Q: The target is an ankyrin repeat domain-containing protein from Bacteroidota.

Target sequence: MMNKKPIKIKHLWEYDVKLLMALGEAIDGNKKIFAWLLNNGYPELAAFAAAVCADAEALKWLLKNGYPHLAVLSDAIDDEDAAIAWLKKHKMKFYLIFADACSVKGEAAMKWLEENNYKVFIILAMKIQEVLRMQAFNHYDYHKMKFK

Starting minibinder: MTRKEKIGLLLLAFVLAHGGDDMSDEELIESVMSDESAKEILEGMSKEEIREILEEYRDKLARLRERVKGMSEEQRADYEEAILDALDEEDDD

Predicted complex (target, then binder):
């Protein structure tokens, strides 16, 4: 009988709240906190922040360095069907809910996070919603819509 | 899950199965249409209808091809299996 090595995964909810708040700051574009995460033993959080912000090299880094769940979560936040299927297969219900909460259609998922006292993940989801909104605006013909 | 969504998942699974090989849109469509396990999902579909779904999924397909470059063979197979399991689960419900 062939043995299959279990995948070693450190889930987002296993990080200290202070580190998750730092992740939120990195998602907001705080380069000093991004650099701190990268240089102080949390390169996977820095890479996740970058991946959510559409950095394809950061996503590749997550896949290659033992954080496939964070790479897949970033893709699921972007509504990638393959990533959602992956999360379902691996029974990662929290990530499915969190990815839904990052969507503007995610009111039920946001309520679930609140009812289960995942306050920091509500904050993270709101920050990611803002990133996704800005990405959609920037991909629309930005040169036709000038503000000041 | 709608039939269009199932066909979209099939297209994604075939990108994974081919390991990110440079397949033309036509090669991908023909590969999917010739697969025995896909026949039931594709029954009655014309090549043109599948091409329209491929166009809708074009950005997702391109992103998955890029993702495959960062995957090990084991990761790619696991991802492919996840898609196939999702297709089977929808049929069982």
């Amino acid at each position: 009988m062939m043995n299959k090595k279990p995948i070693k995964i450190k889930h987002l909810w296993e990080y200290d709240v202070k580190l998750l708040m730092a992740l939120g700051e990195a998602i907001d574009g705080n380069k000093k906190i991004f650099a701190w995460l990268l240089n102080n033993g949390y390169p996977e959080l820095a890479a996740f922040a970058a991946a959510v912000c559409a950095d394809a090299e950061a996503l590749k880094w997550l896949l290659k360095n033992g954080y496939p769940h964070l790479a897949v979560l970033s893709d699921a936040i972007d509504d990638e069907d393959a990533a959602i299927a992956w999360l379902k297969k691996h029974k990662m219900k929290f990530y499915l809910i969190f990815a839904d909460a990052c969507s503007v259609k995610g009111e039920a998922a946001m309520k679930w996070l609140e009812e289960n006292n995942y306050k920091v993940f509500i904050i993270l989801a709101m920050k990611i919603q803002e990133v996704l909104r800005m990405q959609a605006f920037n991909h629309y013909d930005y040169h036709k819509m000038k503000f000041k | 899950m709608t039939r269009k969504e199932k066909i979209g998942l099939l297209l994604l699974a075939f990108v994974l199965a081919h390991g990110g090989d440079d397949m033309s849109d036509e090669e991908l469509i023909e590969s999917v249409m010739s697969d025995e396990s896909a026949k039931e999902i594709l029954e009655g579909m014309s090549k043109e209808e599948i091409r329209e779904i491929l166009e809708e999924y074009r950005d997702k397909l391109a992103r998955l091809r890029e993702r495959v470059k960062g995957m090990s063979e084991e990761q790619r197979a696991d991802y492919e299996e996840a898609i196939l399991d999702a297709l089977d689960e929808e049929d069982d419900d």

All structures and outcomes here come from comparing computed models, not from measurement.

For the first round, is L12I+Y57M a stronger binder, a weaker one, or unchanged?

A: Much weaker, by prediction. Binder Leu12 in helix 1 grazes target Asp81 and Ala82, while binder Tyr57 in helix 4 hydrogen-bonds to that aspartate. Methionine lacks the hydroxyl for this bond, but the variant has no reliable pose, and neither mutation can be singled out. The starting design remains the reference.

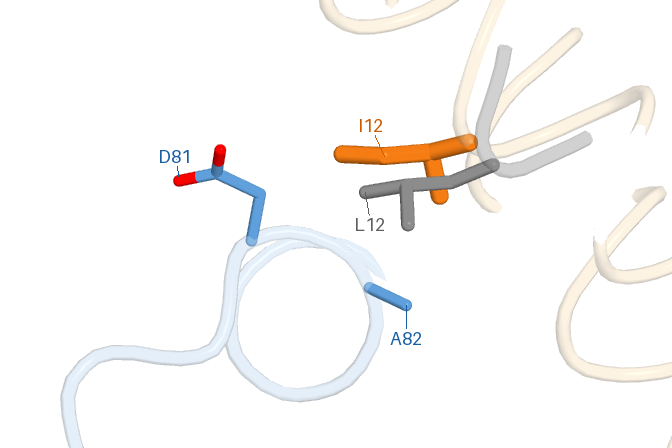
L12I beside target Asp81 and Ala82, with the old side chain gray, the new one orange and target residues blue. Throughout, dashed lines are the polar contacts of just the one model drawn; only those that persist from model to model count as bonds in the text.

Q: Does R63A+R67K+E81L hurt binding?

A: Yes, predicted binding suffers badly. In the reference, binder Arg63 and Arg67 in helix 4 form salt bridges with target Glu80 and Asp75, and binder Glu81 in helix 5 pairs with target Lys89. The variant cannot be placed confidently, perhaps because it removes two of those charges and shortens the side chain bearing the third.

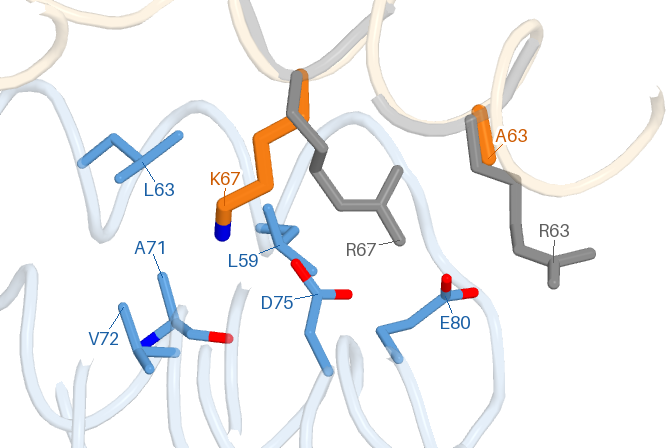
R67K and R63A laid onto the earlier pose, with target Leu59, Leu63, Ala71, Val72, Asp75 and Glu80.

Q: True or false: D85Q binds less tightly than the reference.

A: False; modelled binding is roughly equal. Either side chain at this helix 5 position only brushes target Lys89. Binder Glu81 loses its salt bridge to that lysine at no apparent cost, and the reference stays.

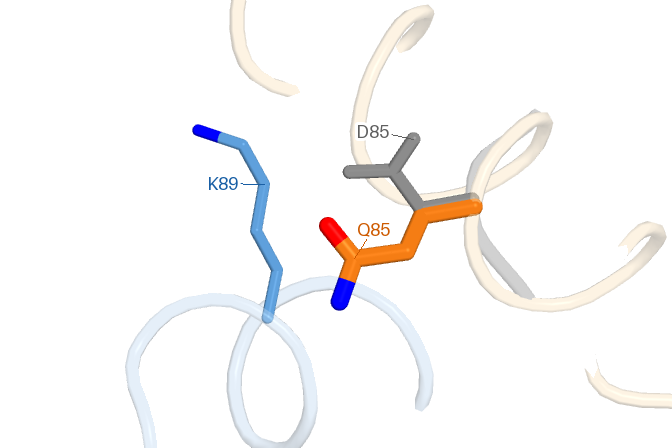
D85Q beside target Lys89.

Q: Would you rate L9H+D78L positive, negative or null for affinity?

A: Positive, the prediction says, and it becomes the reference. In helix 1, binder Leu9 rests against target Asp81, which histidine hardly reaches. In helix 5, binder Asp78 hydrogen-bonds to target Trp86 and His90, whereas leucine makes nonpolar contact with the tryptophan.

The pose also shifts. Among other changes, binder Leu12 settles against target Asp81, and binder Arg67 gains a salt bridge to target Glu80. The benefit could come from either mutation or the rearrangement they bring.

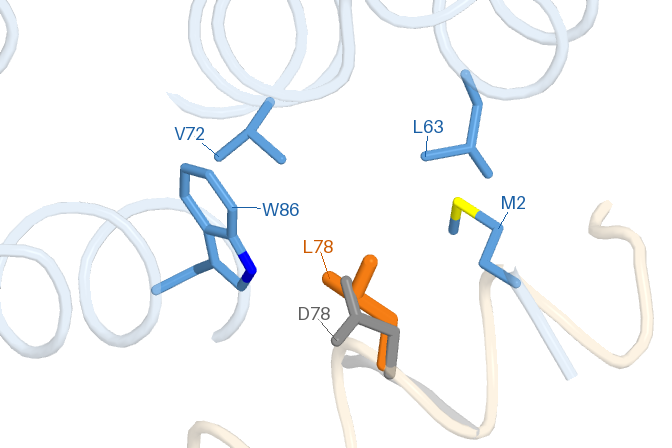
D78L with the old binder laid onto the new pose, showing target Met2, Leu63, Val72 and Trp86.

Q: Is binding better after Q75F, or not?

A: Better, as modelled, so it is carried forward alongside H9 and L78's histidine and leucine. Binder Gln75 in helix 5 lies against target Leu63 and hydrogen-bonds to target Asp75. Phenylalanine gives up the bond but keeps the leucine contact, and its large nonpolar ring probably suits that surface better. Meanwhile, binder Arg63 gains contact with target Asp78, and binder Arg67 loses its bridge to target Glu80.

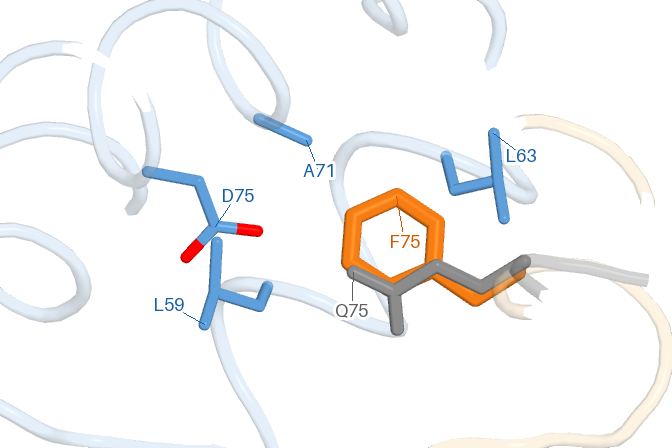
Q75F among target Leu59, Leu63, Ala71 and Asp75.

Q: Should I worry about what K60R does to binding?

A: Yes, binding is predicted to worsen. Binder Lys60 in helix 4 both packs against target Asp81 and forms a salt bridge with it. Arginine keeps only the bridge, and binder Arg63 trades its packing against target Asp78 for a hydrogen bond to the backbone of target Asp79. With charge conserved, the bulkier tip may simply fit this pose less well.

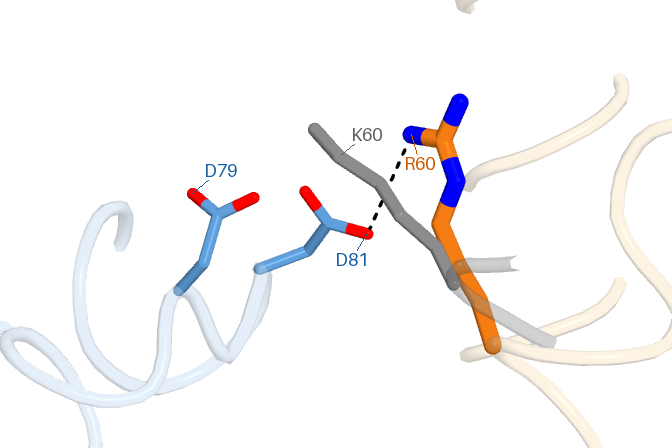
K60R beside target Asp79 and Asp81.

Q: Where does R3K+H9L+K60R belong: stronger, weaker or no change?

A: Far weaker in the prediction. Binder positions 3 and 9 in helix 1 make no lasting target contact before or after. Binder Arg60 again keeps the bridge to target Asp81 without the packing, while binder Phe75 gains contact with target Leu59. These contacts don't explain so large a drop.

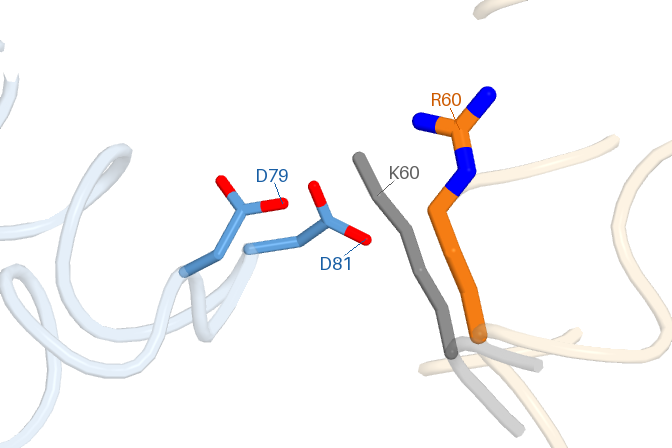
K60R with target Asp79 and Asp81.

Q: Does T2S+K47P+F75R harm binding?

A: Yes, the computed loss is large. Binder positions 2 and 47 have no steady target contact either way, though proline at 47 could disturb helix 4. Binder Arg75 leaves target Leu63 for target Leu59 and a salt bridge with target Asp75. Losing the ring may matter, but this round cannot separate that from the other mutations.

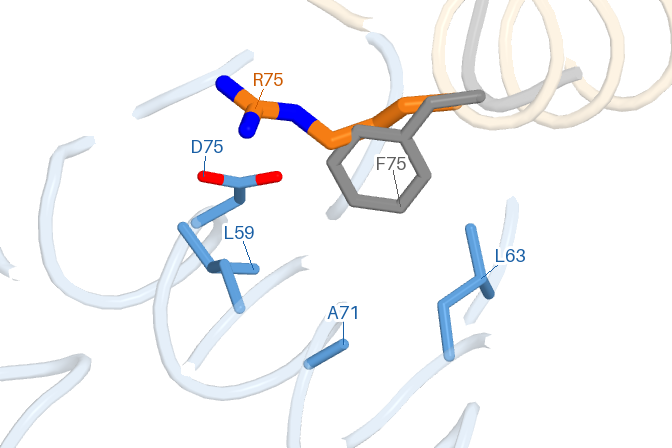
F75R among target Leu59, Leu63, Ala71 and Asp75.

Q: True or false: L12H+R63N binds less tightly than the reference.

A: True, it is expected to bind far less tightly. In the reference, binder Leu12 leans on target Asp81, and binder Arg63 holds target Asp78 through packing, a salt bridge and a backbone hydrogen bond. Asparagine lacks that reach and charge, and histidine is more polar than leucine, but no dependable pose shows what results.

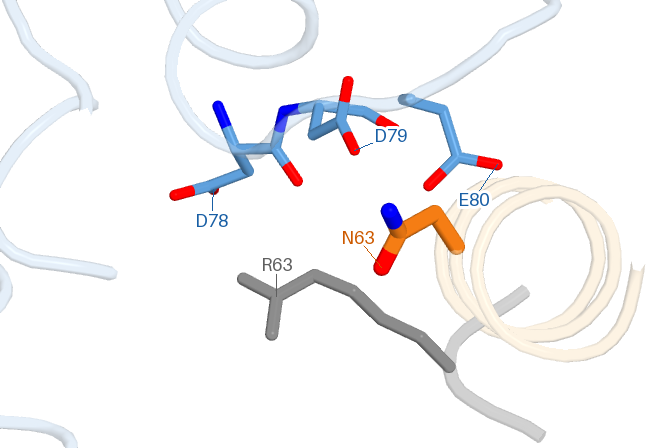
R63N laid onto the earlier pose, with target Asp78, Asp79 and Glu80.

Q: How do you rate L12N alone: positive, negative or null?

A: Strongly negative for predicted affinity. A small polar amide replaces the binder leucine lying against target Asp81, and the pose becomes uncertain. This isolates position 12, suggesting that its nonpolar bulk supports either the interface or the binder's own helix packing.

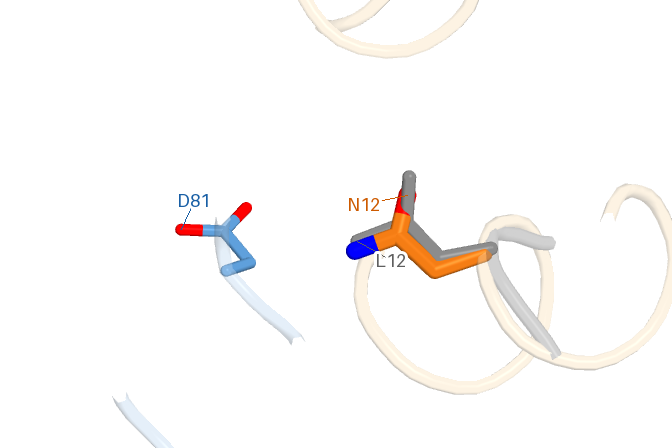
L12N laid onto the earlier pose, beside target Asp81.

Q: Does F75E make binding better, or not?

A: No, it is modelled as much worse. Glutamate still touches target Leu63, but it brings a negative charge to a nonpolar patch near target Asp75, which is probably unfavorable. Binder Arg63 also stops packing against target Asp78.

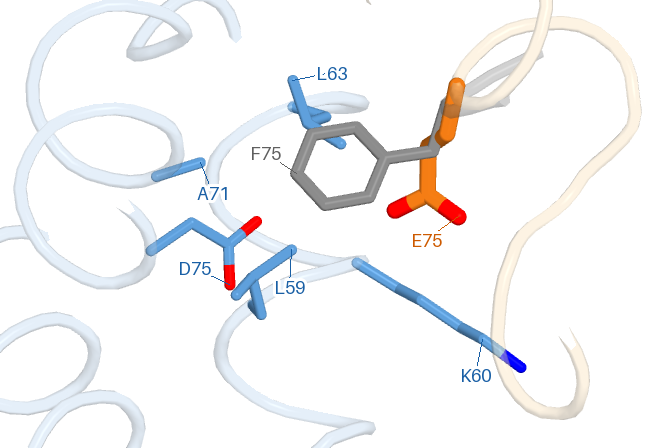
F75E among target Leu59, Lys60, Leu63, Ala71 and Asp75.

Q: Is E81Q+D85E any cause for concern?

A: Yes, binding is predicted to fall sharply. Binder Glu81 and Asp85 in helix 5 both form salt bridges with target Lys89 in the reference. Neutralizing one and lengthening the other could spoil that arrangement, though there is no trustworthy pose to confirm it.

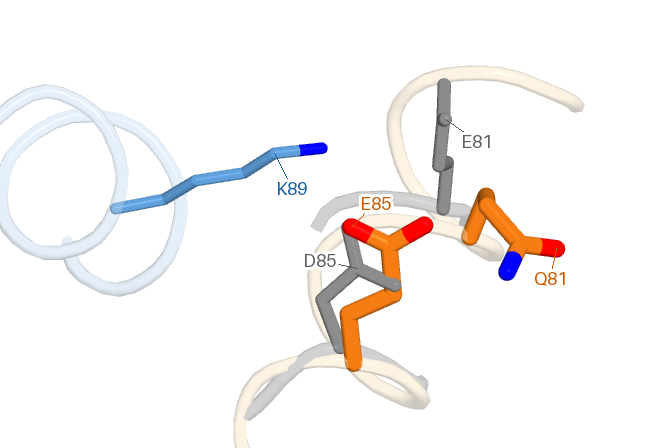
D85E and E81Q laid onto the earlier pose, beside target Lys89.

Q: Which bin fits K60R+F75Y+D85E: stronger, weaker or unchanged?

A: Weaker, by a wide computed margin. The original binder residues meet target Asp81, Leu63 and Lys89, respectively. Each swap is conservative, yet together they enlarge side chains across the interface and leave the binder's placement unresolved. K60R is unfavorable alone on this reference; the shares of the other two are unknown.

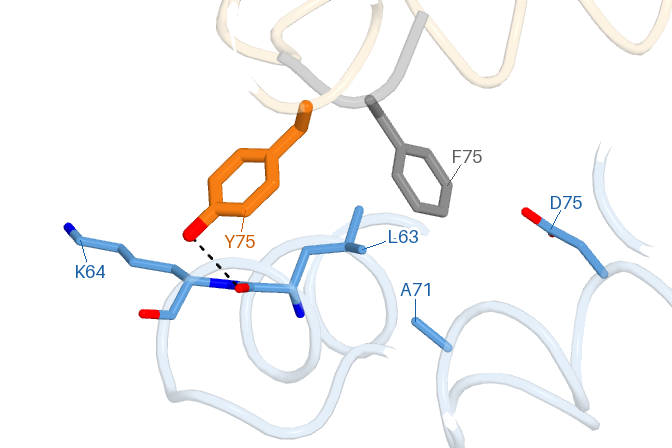
F75Y among target Leu63, Lys64, Ala71 and Asp75.

Q: Does binding suffer with L64K+L78M+D85Q?

A: Yes, heavily, according to the prediction. Binder Leu64 in helix 4 and Leu78 only skim target Glu80 and Trp86, while binder Asp85 pairs with target Lys89. The variant has no clear pose. D85Q is neutral in the starting design but now removes a salt-bridging charge, and lysine at 64 may unsettle the binder's packing.

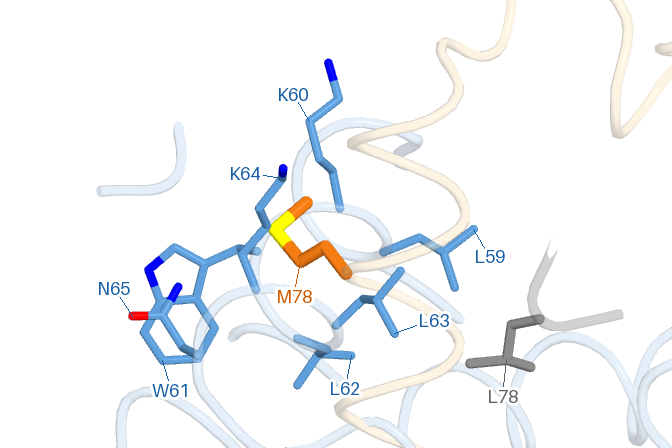
L78M laid onto the earlier pose, with target Leu59 through Asn65.

Q: True or false: E74D+F75V+I83M binds less tightly than the reference.

A: True, modelled binding is far weaker. All three sit in helix 5. Binder position 74 has no steady target contact either way, valine still meets target Leu63, and methionine adds target Asp81 to isoleucine's contact with target Ala82. The contacts give no clear explanation, although valine covers less surface than phenylalanine and suits helices less well.

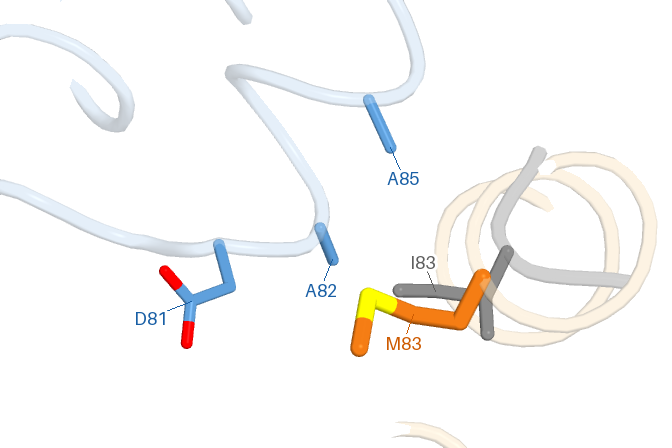
I83M beside target Asp81, Ala82 and Ala85.

Q: Is H9L+K60R+L78D positive, negative or null for affinity?

A: Positive in the prediction, making it the new reference. Binder Leu9 again rests on target Asp81, and binder Asp78 recovers its hydrogen bonds to target Trp86 and His90. Binder Arg60 bridges to target Asp81 and now also lies against target Glu80. Elsewhere, binder Glu66 pairs with target Lys60, and binder Arg67 and Met71 reach target Leu63, while binder Leu12, Arg63 and Tyr79 give up contacts.

H9L+K60R fares badly with R3K, so the restored aspartate may be what makes the difference, but no variant isolates it.

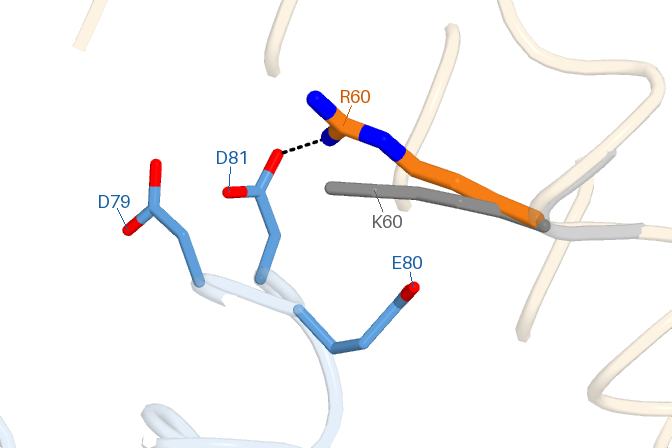
K60R with the old binder laid onto the new pose, showing target Asp79, Glu80 and Asp81.

Q: Which design is best overall?

A: This latest reference: MTRKEKIGLLLLAFVLAHGGDDMSDEELIESVMSDESAKEILEGMSKEEIREILEEYRDRLARLRERVKGMSEEFRADYEEAILDALDEEDDD

It is predicted to bind far better than the start, with a confidently modelled interface. Because L9H+D78L is reversed, its only net mutations are K60R+Q75F.

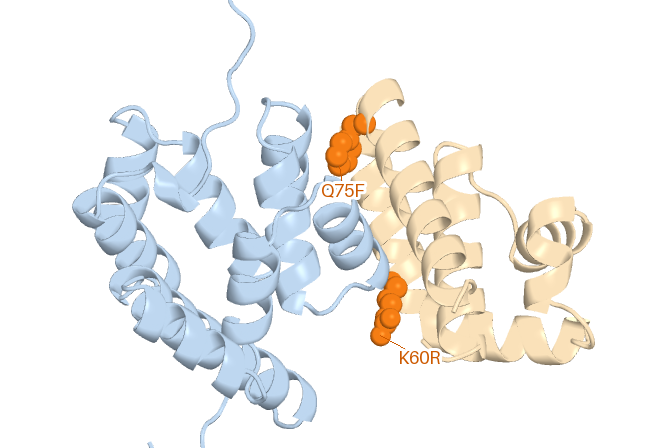
The whole final complex, with the target pale blue, the binder pale orange and the side chains changed by K60R+Q75F as orange spheres.

Q: What does this target want from a binder?

A: The predictions favor complementary charges along helix 4: binder Arg60, Arg63 and Arg67 facing target Asp81, Glu80 and Asp75, and binder Glu66 facing target Lys60. Arginine at 60 is favored only in combination with binder Leu9 and Asp78 among the variants tried. Binder Leu9 and the hydroxyl of binder Tyr57 also engage target Asp81.

On helix 5, they favor phenylalanine at 75, the one isolated gain, against target Leu63, Pro68, Val72 and Trp86. Binder Tyr79, Ala82 and Ile83 extend that packing around target Ala82 and Trp86. Acidic side chains complete the face, with binder Asp78 bonding to target Trp86 and His90, and binder Glu81 and Asp85 pairing with target Lys89.

They disfavor glutamate at binder position 75, asparagine at 12, and combinations that strip away salt-bridging charges. Even conservative swaps need judging in context, since the same mutation can lose alone and belong to a better design in company.